# Nanobody design against the restriction endonuclease BglII

BglII target sequence: MIQWQYFPKSDAAPPIAADVIAAFESATSSIDSSRHTLGSNSVLAAITPQLQAAGFMVETGKKAADKISVPVLFGLNGQLEKSFDADAYHADSGLVLEVEAGRAVANNQFLKDLFQACMMHNVYYLAIAVRNDYRGSSDFDAVLRFFDTMYASNRLSLPLKGILVIGY

Starting nanobody sequence: EVQLVESGGGLVQAGGSLGLSCSASGLTVSTGRDGWYRQAPGKQREFVARINPGGNTIYADTVKGRFTISRDNAKNTVYLQMNSLKPEDTAVYYCSSWQETGEQYWGQGTLVTVSS

Structure prediction before any mutation:
């Protein structure tokens, strides 16, 4: 059961969001958190073919050449000075995808994902995928409540056009 | 007024084939992310297939190799060819279109019944 919510709720999700959602939907039988306890790398691997077909660059391993580095700072003569790694990146739309497993809420990993996405050059959308079921609780529901509060309070201005939350 | 109208549903025996079509009005399928979802009685709606504006296709793992999505831009119509049908494929099949505006439209559904 793949669930999703786009923020702010006053905007429709961009077309690239449909591609990310379909990648998760196509793999539901293998990644559904009510039936599976996959780590984040295994979830990413299951959806990688569909993400690549949609034009994403996707992390394929632990080596530097396998990681997706998104620029943050440019230094002398335009040389890259700082970057952050992303699980997947769609450069044409400026969407970064981060897949979290069982520690998305408990270790505030989704907040780290948000903070990093806000610093990435030409990144305008963040997609965060979290479990619907983790040890009898829903990280998806917890993340949704946080973003509901953040947007409703209207006291934090983000450089992002929107955030897509996916529950797998 | 936007409308998606499914047709082609019916009763078919296991192992058989059935073709669905989805005629669109008020929107253009060639620029949409068009697809099929299905809902069996007492179950949640599930993804079946999608075709993107560039023609790239995506299938649920449960239908890969048996179902084919296609599109006729001139007729503004999306098709789902279903082969090697199983009783588990019994559901109401919904056409959907995700437009570049971000809006997602749904048809009323067509019932497919696969008898054993």
């Amino acid at each position: 059961m793949i669930q999703w919510q786009y923020f702010p709720k006053s905007d429709a999700a961009p077309p690239i969001a449909a591609d990310v959602i379909a990648a998760f939907e196509s793999a539901t039988s293998s990644i559904d958190s009510s039936r599976h306890t996959l780590g984040s790398n295994s979830v990413l691997a299951a959806i990688t073919p569909q993400l690549q077909a949609a034009g994403f660059m996707v992390e394929t391993g632990k080596k530097a050449a396998d990681k997706i580095s998104v620029p943050v700072l440019f230094g002398l003569n335009g040389q890259l000075e700082k970057s952050f790694d992303a699980d997947a990146y769609h450069a044409d739309s400026g969407l970064v995808l981060e897949v979290e497993a069982g520690r998305a809420v408990a270790n505030n990993q989704f907040l780290k994902d948000l903070f990093q996405a806000c610093m990435m050059h030409n990144v305008y959308y963040l997609a965060i995928a979290v479990r619907n079921d983790y040890r009898g609780s829903s990280d998806f529901d917890a993340v949704l409540r946080f973003f509901d509060t953040m947007y409703a309070s209207n006291r934090l201005s983000l450089p992002l056009k929107g955030i897509l939350v996916i529950g797998y | 007024e936007v409308q998606l109208v499914e047709s082609g549903g019916g009763l078919v025996q296991a192992g058989g084939s059935l073709g669905l079509s989805c005629s669109a009005s008020g929107l253009t399928v060639s620029t949409g992310r068009d697809g099929w979802y299905r809902q069996a009685p007492g179950k949640q709606r599930e993804f079946v297939a999608r075709i993107n504006p560039g023609g790239n296709t995506i299938y649920a793992d449960t239908v890969k190799g048996r179902f084919t999505i296609s599109r006729d831009n001139a007729k503004n119509t999306v098709y789902l060819q279903m082969n090697s049908l199983k009783p588990e494929d019994t559901a109401v099949y919904y056409c959907s279109s995700w437009q570049e505006t971000g809006e997602q439209y749904w048809g009323q559904g067509t019932l497919v019944t696969v008898s054993s």

The site is a helical stretch of the target from Pro15 to Ser30, together with Gln50, Ala53 and Ala54 on another helix, Trp4 on a strand, and the loop residues Met1, Ala12 and Ala13. Numbering is sequential along each chain, without an antibody scheme, and every change is in the binder. The structures and effects described here come from computation and, though plausible, have not been verified by measurement.

At the start, the binder's Arg33 and Arg50 form salt bridges with target Asp19, and its Asn52 hydrogen-bonds to the same residue. Binder Ile58 rests against target Gln50, while Trp98 covers target Trp4, Ala13, Ala18 and Ile21. The framework reaches target Met1, Glu25 and Ser26.

## CDR2 and the target helices

Under R50M/N56Q, predicted affinity moves sharply upward. Binder Arg50 gives up its salt bridge to target Asp19 and its hydrogen bond to the Ala18 backbone, and Met50 lies against Asp19 and Ala22 instead. Binder Gln56, longer than asparagine, gains a hydrogen bond to the backbone of target Ala53, and Arg33 now also touches target Ala18. A nonpolar side chain may suit this alanine-rich face, but the two changes share the credit. This variant becomes the running best.

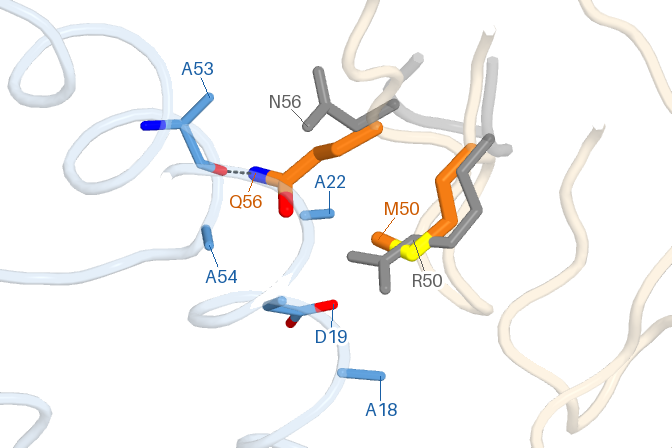
R50M/N56Q near target Ala18, Asp19, Ala22 and Ala53, with old side chains in gray, new ones in orange and target residues in blue. Here and below, any dashes link polar atoms that lie close in one sampled model; some don't hold up in repeat predictions, and the text doesn't count them.

Following I58G/T101S, the binder is predicted to bind much more weakly than the running best. Its Ile58 sits against target Ala22 and Gln50, whereas glycine only grazes Gln50. Binder position 101 skims target Ala12 either way, so lost packing at 58 is the likelier cause.

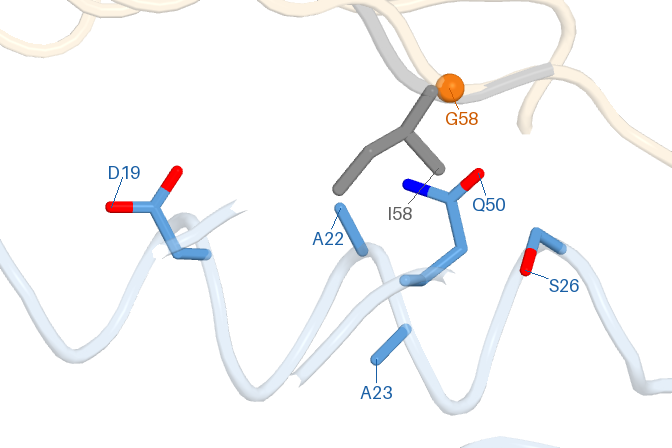
I58G beside target Ala22, Ala23 and Gln50.

## CDR3, CDR1 and neighbouring CDR2 positions

The expected effect of W98M/G102L on affinity is strongly detrimental. In the running best, binder Trp98 spans target Trp4, Ala18 and Ile21, and Gly102 brushes Ala12 and Ala13. The variant cannot be placed reliably on the target. Methionine may be a poor substitute for the broad ring, or leucine may crowd the loop.

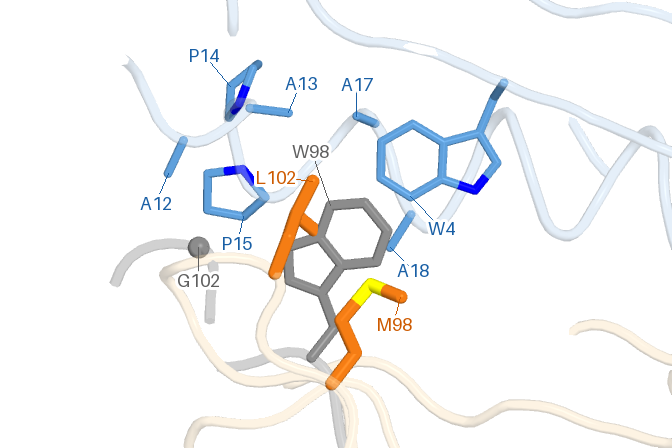
W98M/G102L near target Trp4, Ala12, Ala13 and Ala18.

What R33H/G102E produces in the model is far weaker binding. Binder Arg33 pairs with target Asp19, hydrogen-bonds to the Pro15 backbone and lies along Pro15 and Ala18. Histidine is shorter and mostly uncharged, and glutamate adds a charge near the target's alanine loop. No dependable binding geometry emerges, and either change could be responsible.

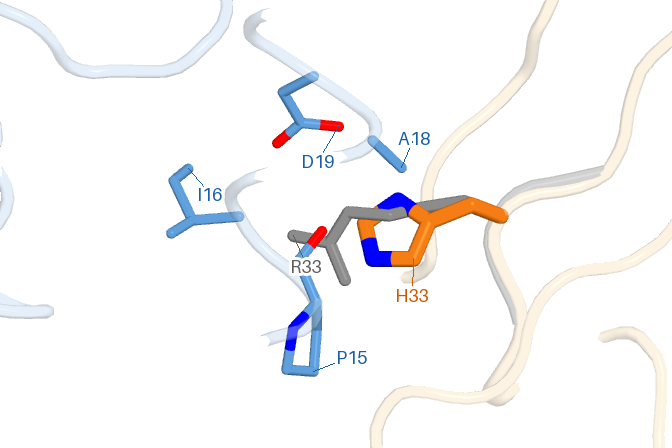
R33H, laid onto the running best's pose, near target Pro15, Ala18 and Asp19.

Against the target, W98Y/G102T makes for a much worse predicted binder. Of the tryptophan's partners, binder Tyr98 keeps only target Ala18, losing Trp4 and Ile21. Binder Thr102 picks up target Trp4 and Ala13, and Thr101 and Gln56 gain some packing, but this apparently cannot replace the larger ring.

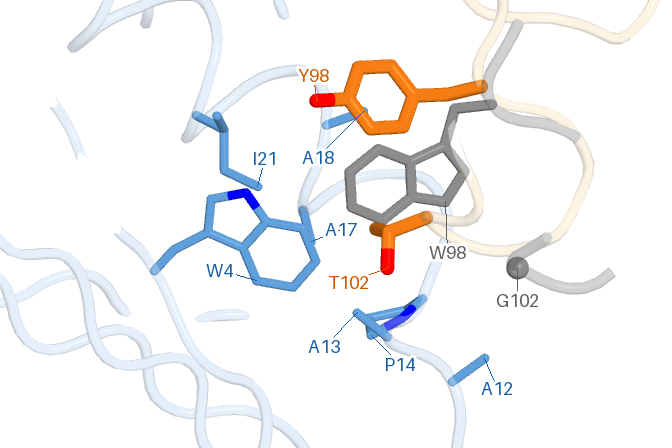
W98Y/G102T among target Trp4, Ala13, Ala18 and Ile21.

Under I58K/Q104L, computed affinity drops steeply. Lysine brings a charge to where binder Ile58 meets target Ala22 and Gln50, which may be costly, while the replaced Gln104 only skims target Trp4. The variant's position is too uncertain to read new contacts.

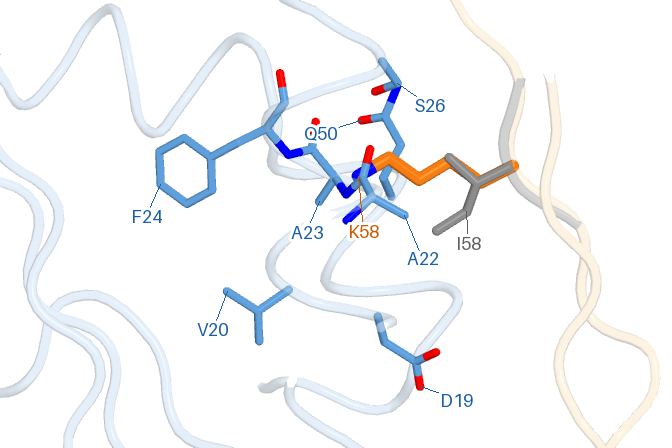
I58K, laid onto the running best's pose, near target Ala22 and Gln50.

Following R33Y/Q104L, the binder is expected to hold the target far more weakly. Tyrosine lacks the charge that pairs binder Arg33 with target Asp19, and the model finds no trustworthy placement. Q104L appears here too, so a cost at that peripheral position cannot be excluded.

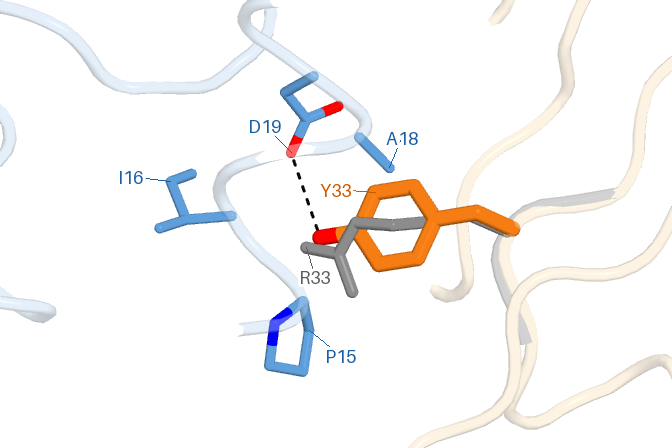
R33Y beside target Pro15, Ala18 and Asp19.

The predicted effect of R33N/N52R on affinity is severely detrimental. The binder loses its arginine at 33 and gains one at 52, where asparagine only lightly touches target Asp19 in the running best. The complex is no longer well defined, suggesting that a nearby positive charge is not enough to replace Arg33.

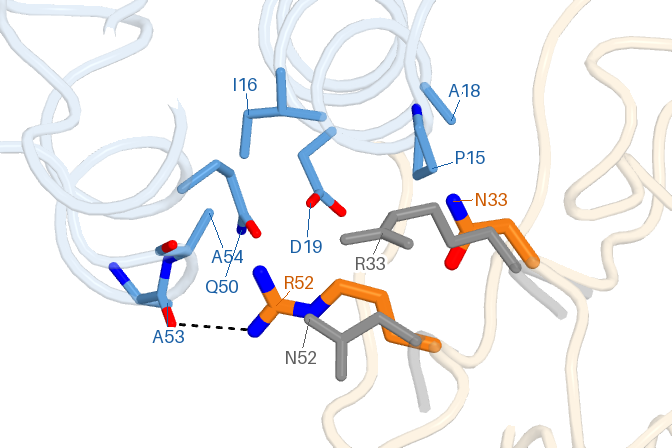
R33N/N52R near target Pro15, Asp19 and Ala53.

What R33L/E100S produces is much weaker predicted binding, again without a settled placement. Leucine can supply neither of the polar bonds that binder Arg33 makes to target Pro15 and Asp19. Binder Glu100 hardly reaches Pro15, so the loss of arginine is the more probable explanation.

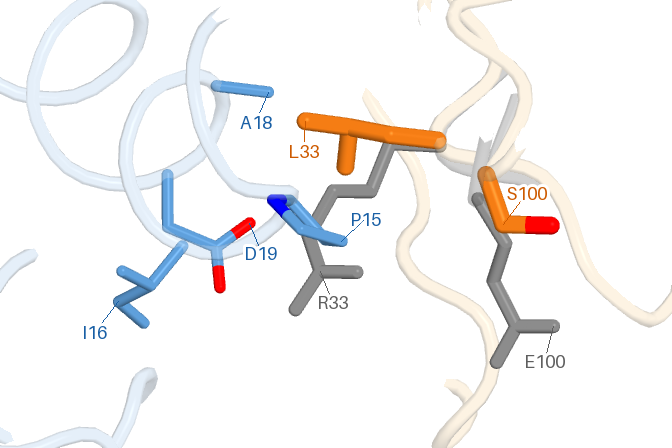
R33L/E100S, laid onto the running best's pose, near target Pro15 and Asp19.

Against the target, R33Y/Q56V makes for a far poorer binder in the prediction. Here binder Tyr33 keeps the packing and the hydrogen bond to the target's Pro15 backbone, but offers Asp19 a neutral hydrogen bond in place of the salt bridge. Binder Val56 touches target Ala53 without hydrogen bonding, and Met50 loses contact with Asp19. Charge at 33 may matter beyond shape, though these other losses could contribute.

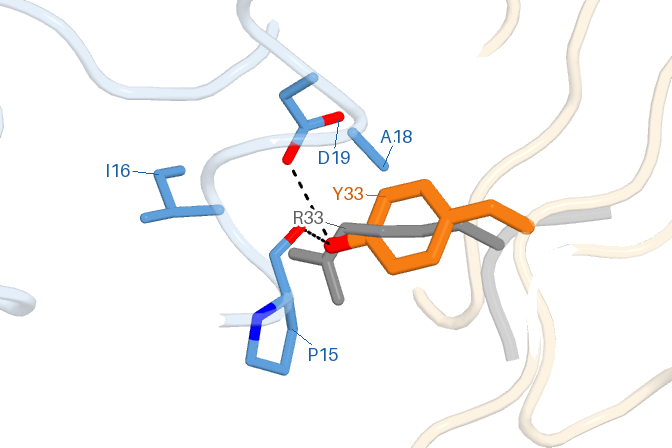
R33Y with target Pro15, Ile16, Ala18 and Asp19.

## CDR2 over Ala22 and Ala53

Under M50R/Q56G, modelled affinity moves downward. The restored binder Arg50 hydrogen-bonds to the target's Ala18 backbone and touches Ala22, but does not regain its salt bridge. Gly56 has no stable partner. Binder Phe47 and Ile58 lose target Ala22, and Arg33 loses Ala18, suggesting a looser fit along the helix.

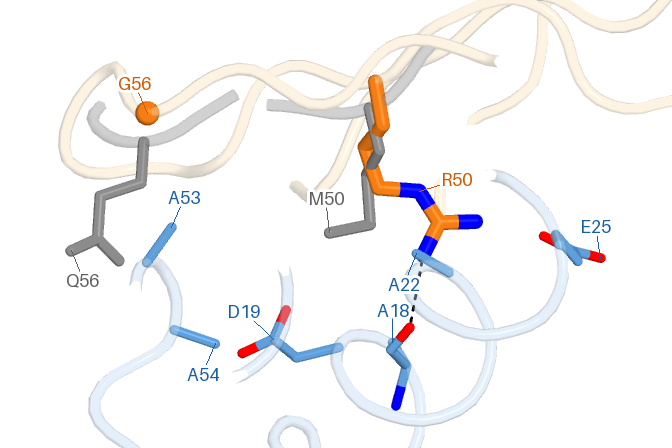
M50R/Q56G near target Ala18, Ala22 and Ala53.

Following M50F/Y59H, the binder is predicted to bind more strongly. Its Phe50 keeps methionine's contacts with target Asp19 and Ala22 and adds Ala18, while Gln56 settles against target Ala53. Binder position 59 only grazes target Ser26 before and after, so the likelier source of the gain is the flat ring lying over small alanine side chains. This variant becomes the running best.

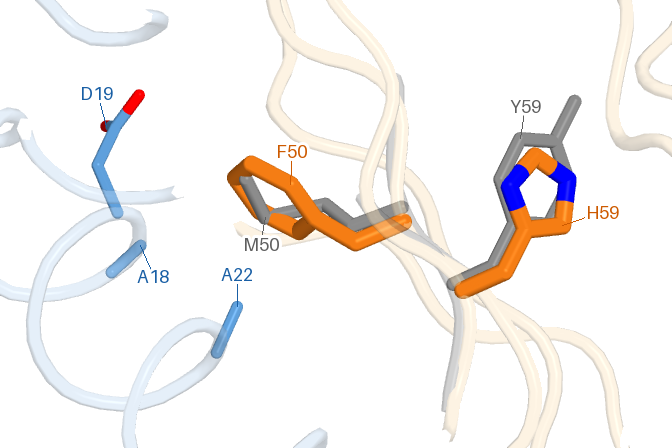
M50F/Y59H with target Ala18, Asp19 and Ala22.

## Contacts across the three CDRs

The computed effect of R33K/W98F on affinity is heavily detrimental. Binder Trp98 by now covers target Trp4, Ala13, Ala17, Ala18 and Ile21, a wide patch for phenylalanine's smaller ring. Lysine keeps the charge of Arg33 but lacks its branched hydrogen-bonding tip. With no reliable placement, the two effects cannot be separated.

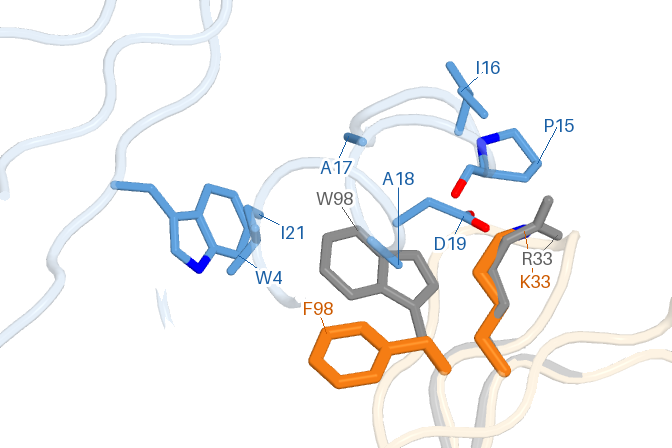
R33K/W98F, laid onto the running best's pose, near target Trp4, Pro15, Asp19 and Ile21.

What Q56I/I58M produces is tighter predicted binding. Binder Ile56 stays against target Ala53 but gives up the backbone hydrogen bond, so that bond appears dispensable here. Binder Met58 keeps target Ala22 and Gln50 and extends to Asp19 and Ala23, probably because its long, flexible chain can follow the helix surface. Both changes are carried into the new running best.

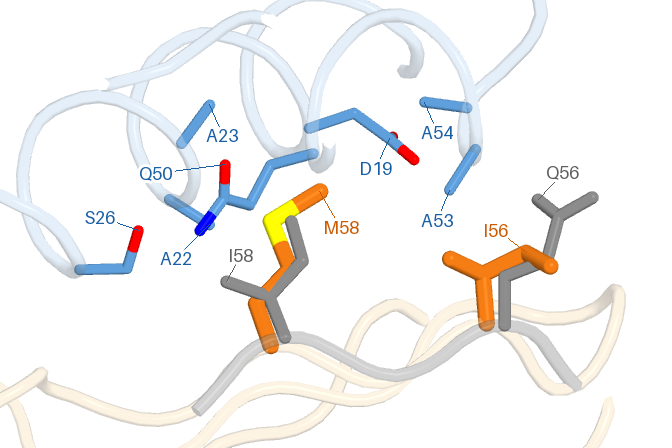
Q56I/I58M among target Asp19, Ala22, Ala23, Gln50 and Ala53.

Against the target, R33L/W98Y is expected to make a much worse binder. It removes the binder's salt bridge to target Asp19 and shrinks the ring that covers Trp4 and Ile21. The model cannot dock it convincingly, even with the improved CDR2.

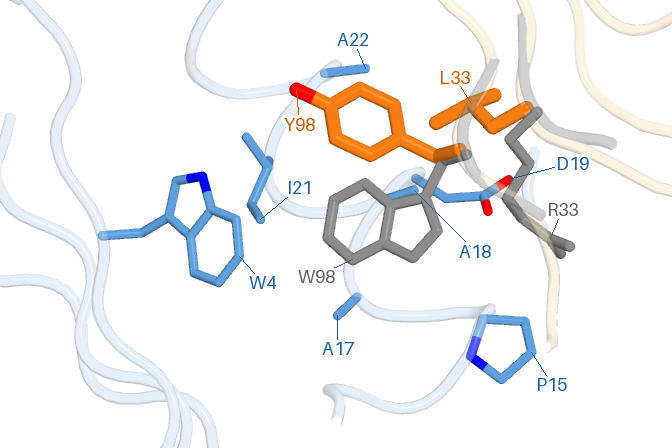
R33L/W98Y, laid onto the running best's pose, near target Trp4, Pro15, Asp19 and Ile21.

Under R33K/I56T, predicted affinity falls a long way, and the binding geometry becomes uncertain. Binder Trp98 is intact this time, which suggests that lysine cannot reproduce Arg33's hold on both target Asp19 and the Pro15 backbone. However, threonine is also smaller and more polar than the Ile56 that touches target Ala53, and may share the cost.

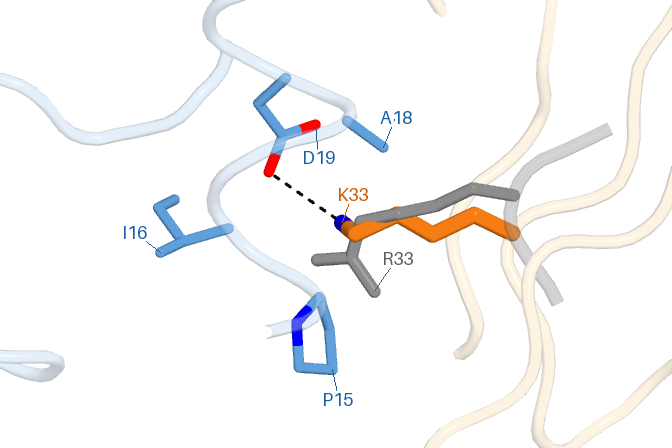
R33K beside target Pro15, Ala18 and Asp19.

## The resulting design

The best design overall is the Q56I/I58M variant, which differs from the start by R50F/N56I/I58M/Y59H and is predicted to bind far better, with a confidently modelled interface.

Its sequence: EVQLVESGGGLVQAGGSLGLSCSASGLTVSTGRDGWYRQAPGKQREFVAFINPGGITMHADTVKGRFTISRDNAKNTVYLQMNSLKPEDTAVYYCSSWQETGEQYWGQGTLVTVSS

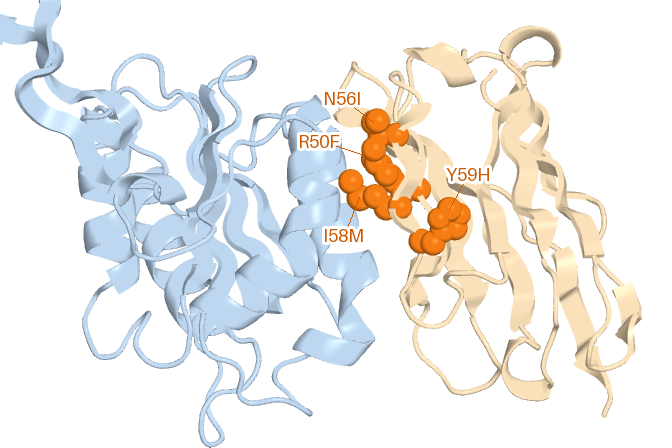
The whole final complex, with the target in pale blue, the binder in pale orange and side chains that differ from the start as orange spheres.

## What the target wants from a binder

The predictions favor arginine at binder position 33, bridging target Asp19 and the Pro15 backbone, and tryptophan at 98, covering the nonpolar patch from target Trp4 to Ile21. Every variant replacing either fares far worse, even with similar side chains, although each also carries a second change.

In CDR2 they favor hydrophobic coverage: phenylalanine at 50 over target Ala18 and Ala22, methionine at 58 across Ala22, Ala23 and Gln50, and isoleucine at 56 against Ala53. His59 comes along with no clear role. Binder Asn52 hydrogen-bonds to target Asp19 in the final design, and the unvaried framework residues Tyr37, Gln44, Phe47 and Asp61 supply the contacts with target Met1, Glu25 and Ser26.

The predictions argue against smaller side chains at 98 and against glycine or positive charge at 50, 56 and 58 where tried: arginine at 50, glycine at 56 or 58, and lysine at 58. Changes at the CDR3 edge, from 100 to 104, appear only alongside changes to central contacts, so their own effects remain unknown.